Q: A phenylalanine sits in a loop, among short strands and several arginines, at a site on dUTP diphosphatase from Alphaproteobacteria. The target sequence is: MDVVAAEELDLQPGQRHAVATGFRVAIPEGYEIQVRPRSGLALKHGITVPNTPGTIDSDYRGELKILLINHGSEPFPIRRGERIAQLVPAAVAVARFEEVTELCETERGHGGFGSTGGHAAL

The starting design is a 67-residue minibinder: QDRTPYLSLRPDDDGNFLFTFSSYDPDRDEWVSFELIFDPATEEWLNGDFDAIGVDDDGRFFLPAKR

Backbone model:
Amino acid sequence: MDVVAAEELDLQPGQRHAVATGFRVAIPEGYEIQVRPRSGLALKHGITVPNTPGTIDSDYRGELKILLINHGSEPFPIRRGERIAQLVPAAVAVARFEEVTELCETERGHGGFGSTGGHAAL
Amino acid sequence: QDRTPYLSLRPDDDGNFLFTFSSYDPDRDEWVSFELIFDPATEEWLNGDFDAIGVDDDGRFFLPAKR
């Protein structure tokens, strides 16, 4: 599901901005909402979502803001009602921990969690 | 932020995600809510012909027209 901007600005080349959405989030323990870039914006304009905070934890109650950065060479207009990012709900992985080599090839060893859980517990 | 709209998330019994969108309706002096269901296996929304969500100038959720 796409989310639309609740503010307006021109995002300059190299500029980053946390774009207001106008709503707060309440997420139960064990779940998260991921903020993903829209492929059309990344492909045509170099607009991406830098990774933080791309994940909203269960303790956060503030407004959801979409961090965008313009890696392009031209100003990008952000206008109210314009689609700026994609929201994807997910369960926080209890661990896709496997003893096989697939763990090495998948960064889902977690956003570090599964691997960290295996390592950091030591 | 007594009247800031909010989204709440919970799992349902079928392994889907239930999104509840709550906003204050000043015409009724009450909070109103609607719900959408997301299927994580297909990454599709099961109960609407929509693909976006927004908040208008009055602080209410709206579903932009599909394009």

How do they meet?

A: Two binder strands make backbone hydrogen bonds with the target, one to R24 and A26, the other to D2 and V4. That phenylalanine, target F23, lies between them. Every structure and binding effect here is calculated, and none is measured. Each step makes replacements in the template, the best binder so far.

Q: What comes of W45->F with P64->L?

A: Computed binding goes up, and both enter the template. F45 keeps the tryptophan's contact with target M1. L64 rests against target V4 and R83, which proline only grazed. That fuller packing may explain the gain, though neither replacement is tested alone.

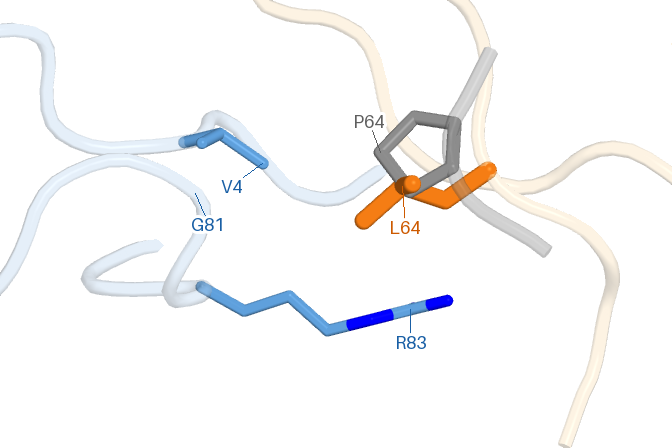
P64->L near target V4, G81 and R83, with the old side chain gray, the new one orange and target residues blue. Each close-up shows one of several predicted models, with close polar atoms joined by dashes; the description keeps to bonds found in a majority of the models.

Q: And V55->S with L64->D?

A: Predicted affinity is lower. S55 hydrogen-bonds to the backbone of target T21 and G22 but gives up valine's contact with target F23. D64 forms a salt bridge with target R83 but leaves target V4. The new polar bonds apparently cannot repay the lost nonpolar packing.

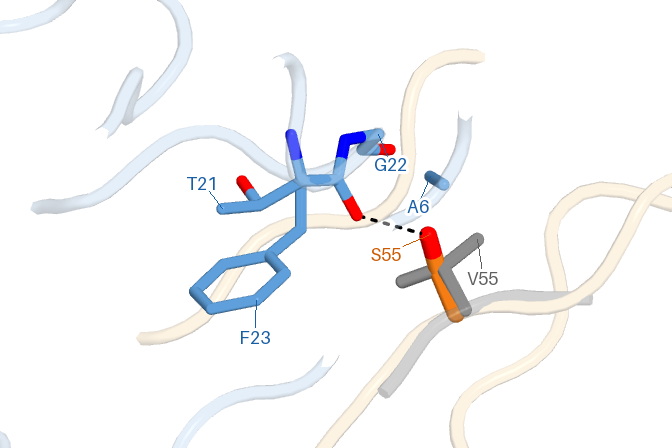
V55->S beside target A6, T21, G22 and F23.

Q: What about F19->G and F61->H?

A: The predicted effect is negative. Without a side chain, G19 loses target M1. H61 still touches target F23 and adds a hydrogen bond to the target's T21 backbone. Either glycine's flexibility in a strand or the more polar ring could be responsible.

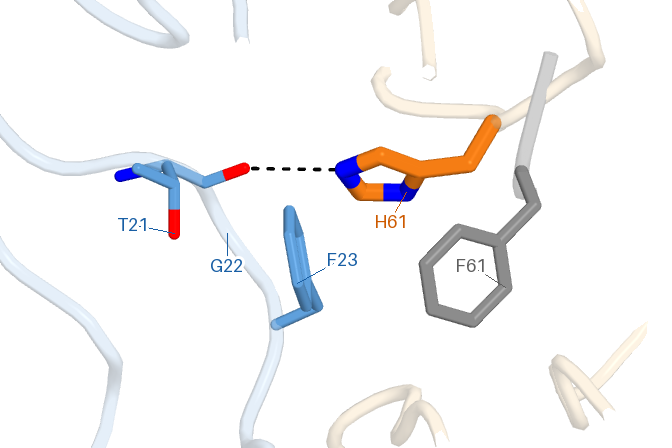
F61->H with target T21, G22 and F23.

Q: How do D51->Y and F62->T fare?

A: Computed binding goes down. Y51 keeps the backbone pairing with target D2 and lies against target R83, but cannot form aspartate's salt bridge to it. The smaller T62 loses target V4, as does binder L64, so both charge pairing and packing suffer.

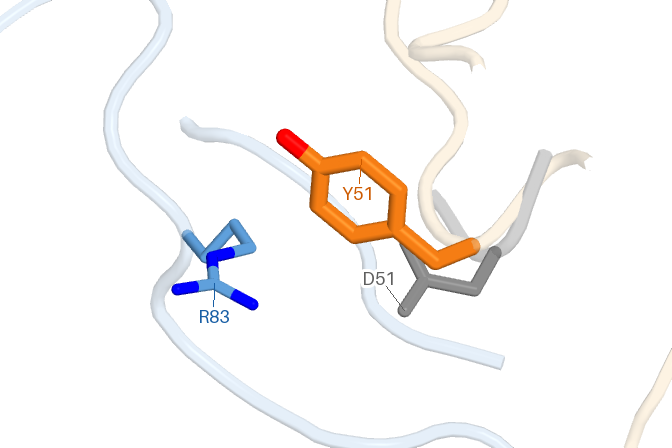
D51->Y next to target R83.

Q: Suppose the step is I53->M with D57->Y?

A: The pair is predicted to be tolerated, with about the same binding, and the template stays. Methionine, also nonpolar, preserves isoleucine's contacts with target M1 and F23. Y57 trades a salt bridge with target R80 for packing, while binder V55 and D56 gain backbone hydrogen bonds to that arginine, perhaps compensating.

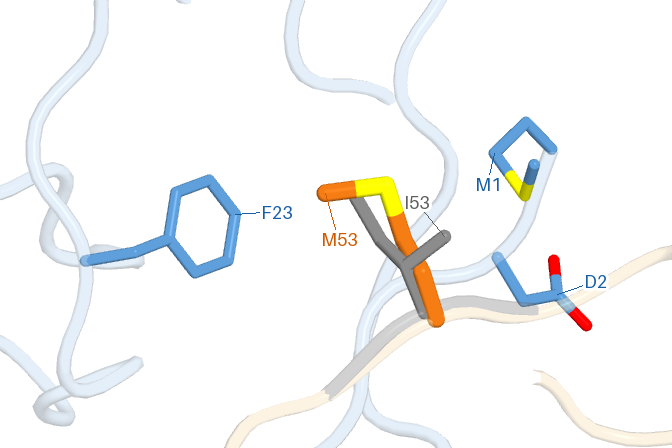
I53->M among target M1, D2 and F23.

Q: What happens with L7->V and F17->Y?

A: They are predicted to be damaging. V7 retains target F23 and the strand pairing. Y17 retains target Y31 and P89, adding a hydrogen bond to the target's A91 backbone. Nearby contacts rearrange, but none clearly accounts for the decline.

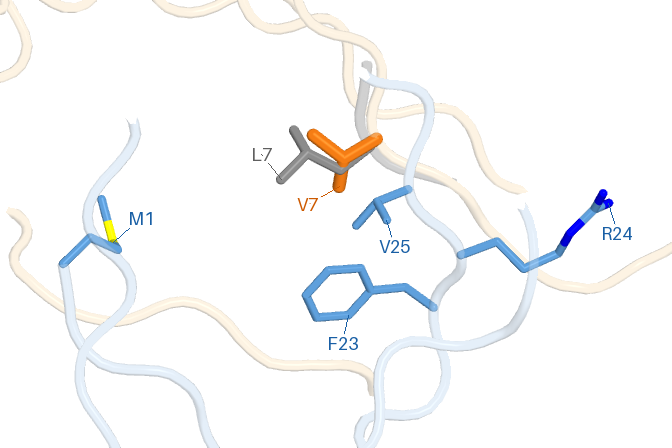
L7->V alongside target M1, F23, R24 and V25.

Q: And P11->L with A65->D?

A: Predicted affinity is lower. Proline touches target P28 and Y31, whereas leucine holds only Y31. D65 keeps alanine's backbone hydrogen bond to target R83 without gaining a salt bridge, so its charge seems to buy nothing.

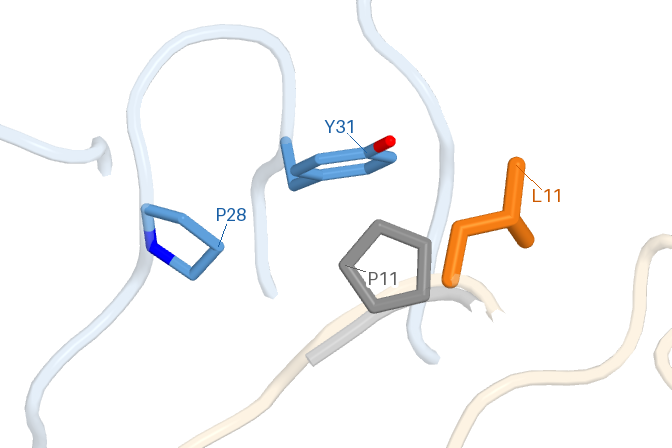
P11->L near target P28 and Y31.

Q: Where do V55->Y and A65->I lead?

A: Computed binding goes down sharply. Y55 hydrogen-bonds to the backbone of target G22 but loses target F23, and I65 no longer holds target R83. Both larger side chains may fit poorly where small ones sat.

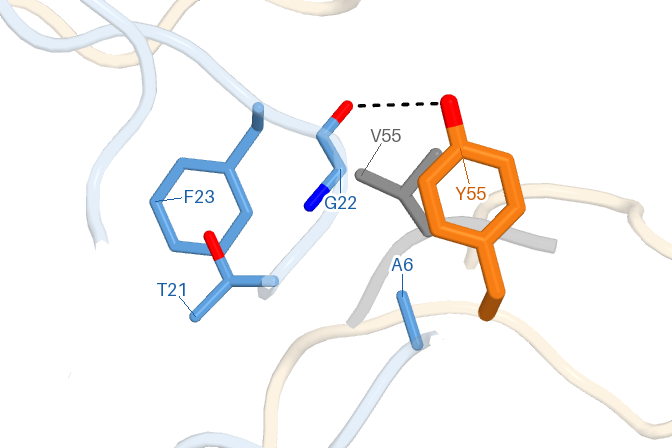
V55->Y beside target A6, T21, G22 and F23.

Q: What about I53->L together with L64->Y?

A: The predicted effect is negative. L53 makes the same contacts as isoleucine, while Y64 keeps target V4 but loses target R83. Leucine at 64 may suit this spot because it reaches both, although the altered branching at 53 could also matter.

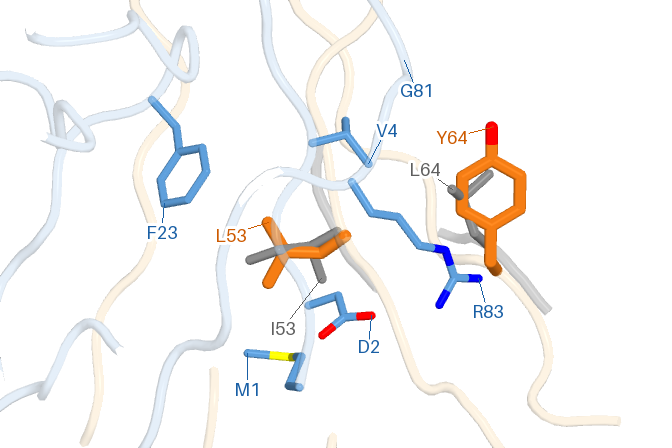
I53->L and L64->Y with target M1, D2, V4, F23, G81 and R83.

Q: How about F19->D and R67->Q?

A: Predicted affinity is essentially unchanged, so neither is adopted here. D19 only brushes target M1, which phenylalanine packed against. Q67 loses contact with target R83 but removes a positive charge near target R38 and R83. Relieved repulsion may offset lost packing.

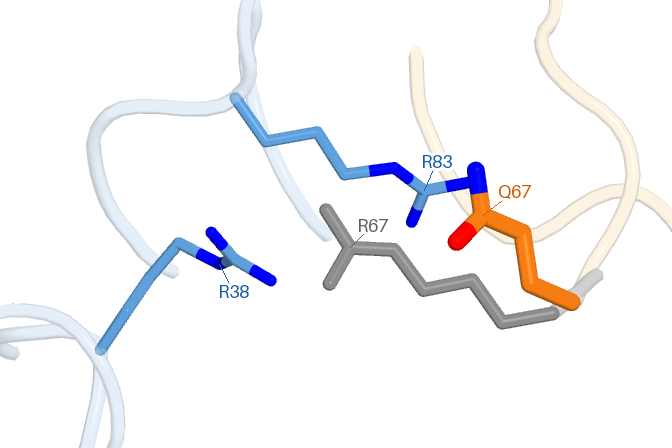
R67->Q near target R38 and R83.

Q: What do D51->F and G54->A do?

A: Computed binding goes down. F51 touches target R83, but the salt bridge is gone. A54 packs against target V4 more than glycine does, yet binder F62 and L64 both lose that valine, suggesting that the added methyl crowds them out.

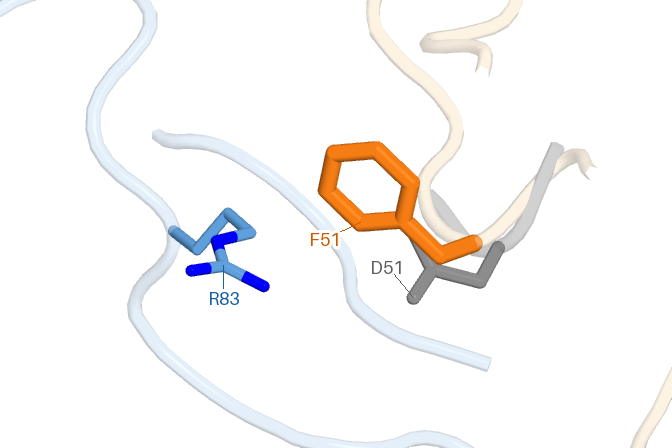
D51->F next to target R83.

Q: And A52->D with F61->I?

A: Predicted affinity is much lower. D52 gains a salt bridge to target R83, but brings a negative charge close to target D2, where alanine packed without repulsion. I61 loses the aromatic contact with target F23. Either could contribute to the drop.

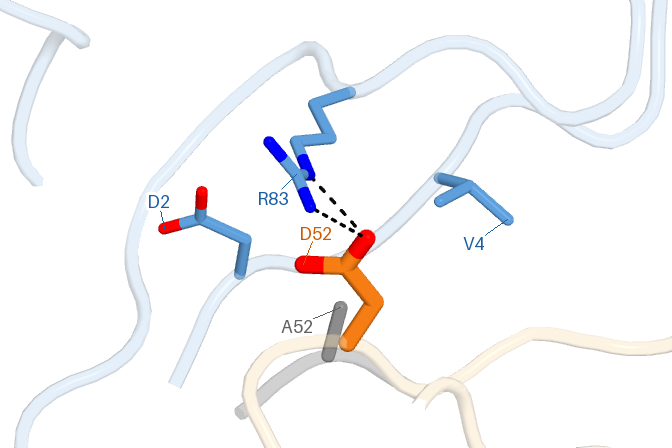
A52->D among target D2, V4 and R83.

Q: What is the result of F38->Q and V55->N?

A: This pair is predicted to be damaging. Q38 only skims target M1 and P89, a nonpolar surface the phenylalanine covered. N55 keeps target G22 but loses target F23, as serine and tyrosine did, which suggests that valine fits this spot better.

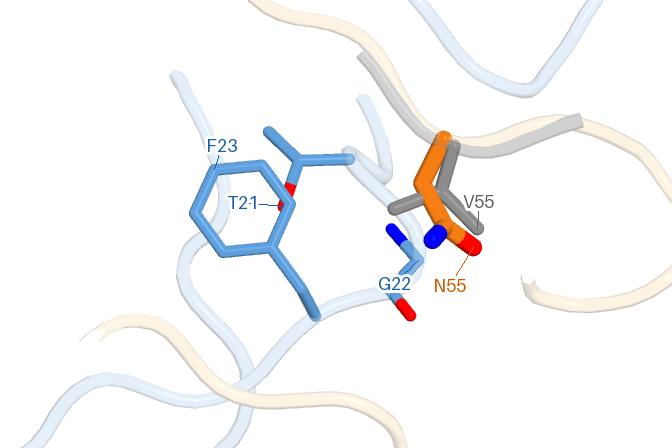
V55->N beside target T21, G22 and F23.

Q: What about L9->F with I53->K?

A: The predicted effect is strongly negative, and the binder shifts on the target. F9 extends from target I33 to I27, P28, Y31 and P89, but loses its backbone pairing with target A26. K53 loses target M1 and F23 and the pairing with target D2 and V4. A charge on this nonpolar patch is a plausible cause, though the bulkier F9 may contribute.

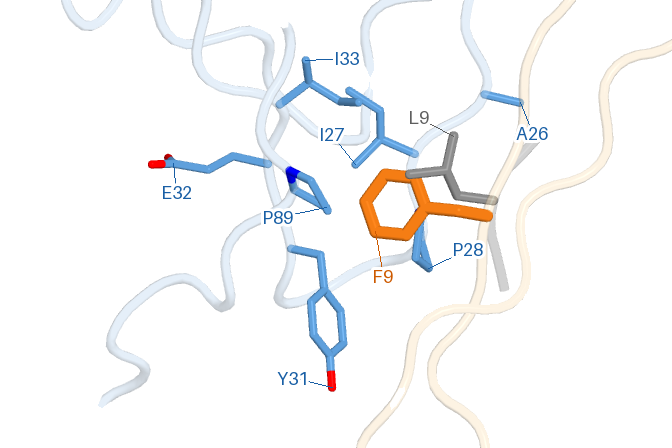
L9->F with target A26, I27, P28, Y31, E32, I33 and P89.

Q: And Y6->I with R67->Q?

A: They are predicted to be advantageous, and both join the template. I6 has only light contact with target R24, which tyrosine packed against, and binder D2 now reaches that arginine. Q67 touches target R83 without repelling it or target R38. Removing that repulsion probably helps, and isoleucine suits a strand, but their shares cannot be separated.

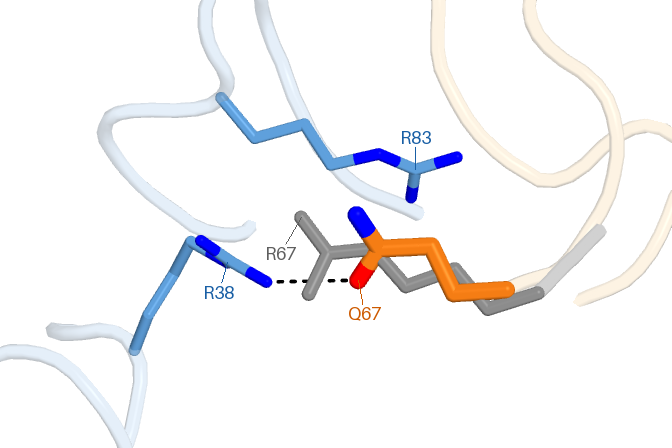
R67->Q close to target R38 and R83.

Q: How do L7->F and D51->W turn out?

A: Computed binding goes down steeply. F7 adds target M1 and I33 to leucine's contacts, but binder I53 loses target F23, possibly through crowding. W51, like the other aromatics at that position, gives up the salt bridge to target R83, and binder A65 loses its hydrogen bond there too.

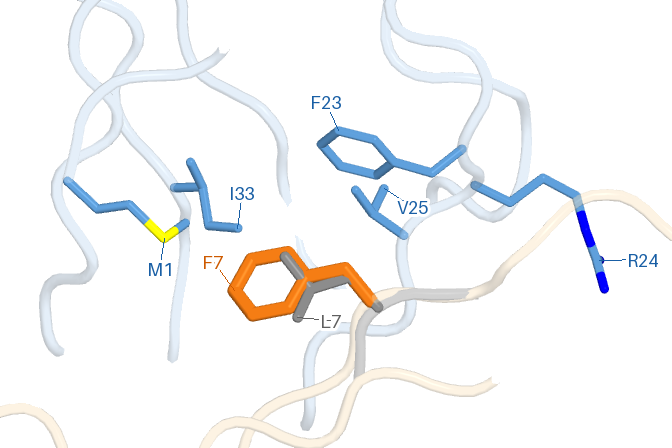
L7->F among target M1, F23, R24, V25 and I33.

Q: What about I6->G with L7->I?

A: Predicted affinity is lower. I7 keeps leucine's contacts, and G6, like isoleucine, hardly touches target R24. Binder D2 loses that arginine, and binder L9 loses target I27. Glycine may loosen the pairing strand, but the contacts leave the cause uncertain.

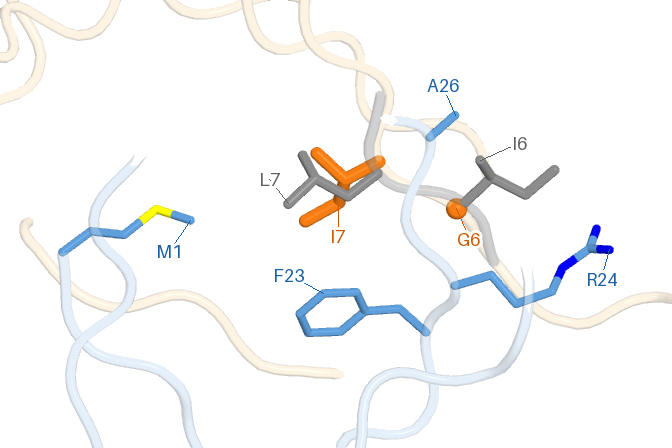
L7->I and I6->G with target M1, F23, R24 and A26.

Q: And I6->V with F61->E?

A: The predicted effect is strongly negative. V6 packs more closely on target R24, while E61 loses target F23. Valine is a mild change, so suspicion falls on position 61, where isoleucine also lost that contact in a large predicted drop.

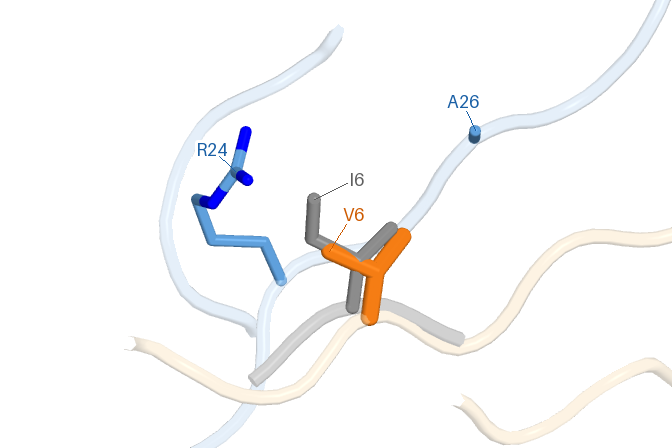
I6->V near target R24 and A26.

Q: Which design is best overall?

A: The template carrying Y6->I, W45->F, P64->L and R67->Q. Its predicted affinity is much higher than the starting design's, and its interface is modelled with confidence. Its sequence is: QDRTPILSLRPDDDGNFLFTFSSYDPDRDEWVSFELIFDPATEEFLNGDFDAIGVDDDGRFFLLAKQ

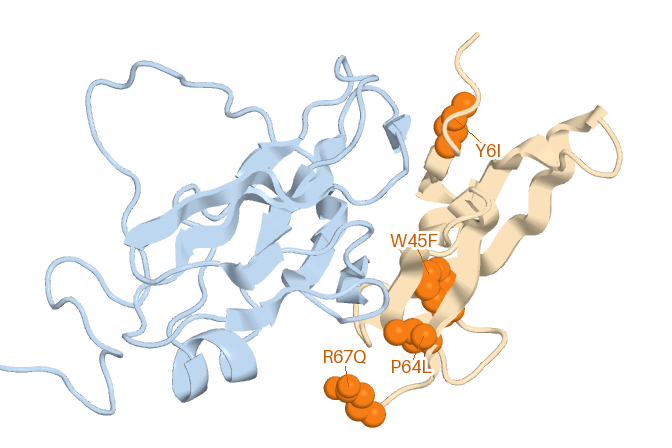
The final complex, with the target pale blue, the binder pale orange and side chains that differ from the start as orange spheres.

Q: What does this target want from a binder?

A: The predictions favor two paired strands, with binder positions 5, 7 and 9 along target R24 and A26, and 51 and 53 along target D2 and V4. Around target F23 they favor nonpolar side chains: leucine at 7, isoleucine or methionine at 53, valine at 55 and phenylalanine at 61. Binder F38 and F45 cover target M1, while F62 and L64 cover target V4. Near target R83, aspartate at 51 and a neutral residue at 67 are preferred.

They disfavor extra bulk at 7, 55 and 65, charge at 52, 53 and 61, glycine in place of strand side chains, and trading nonpolar packing for polar bonds. Because every step pairs two replacements, these preferences for individual positions remain inferences.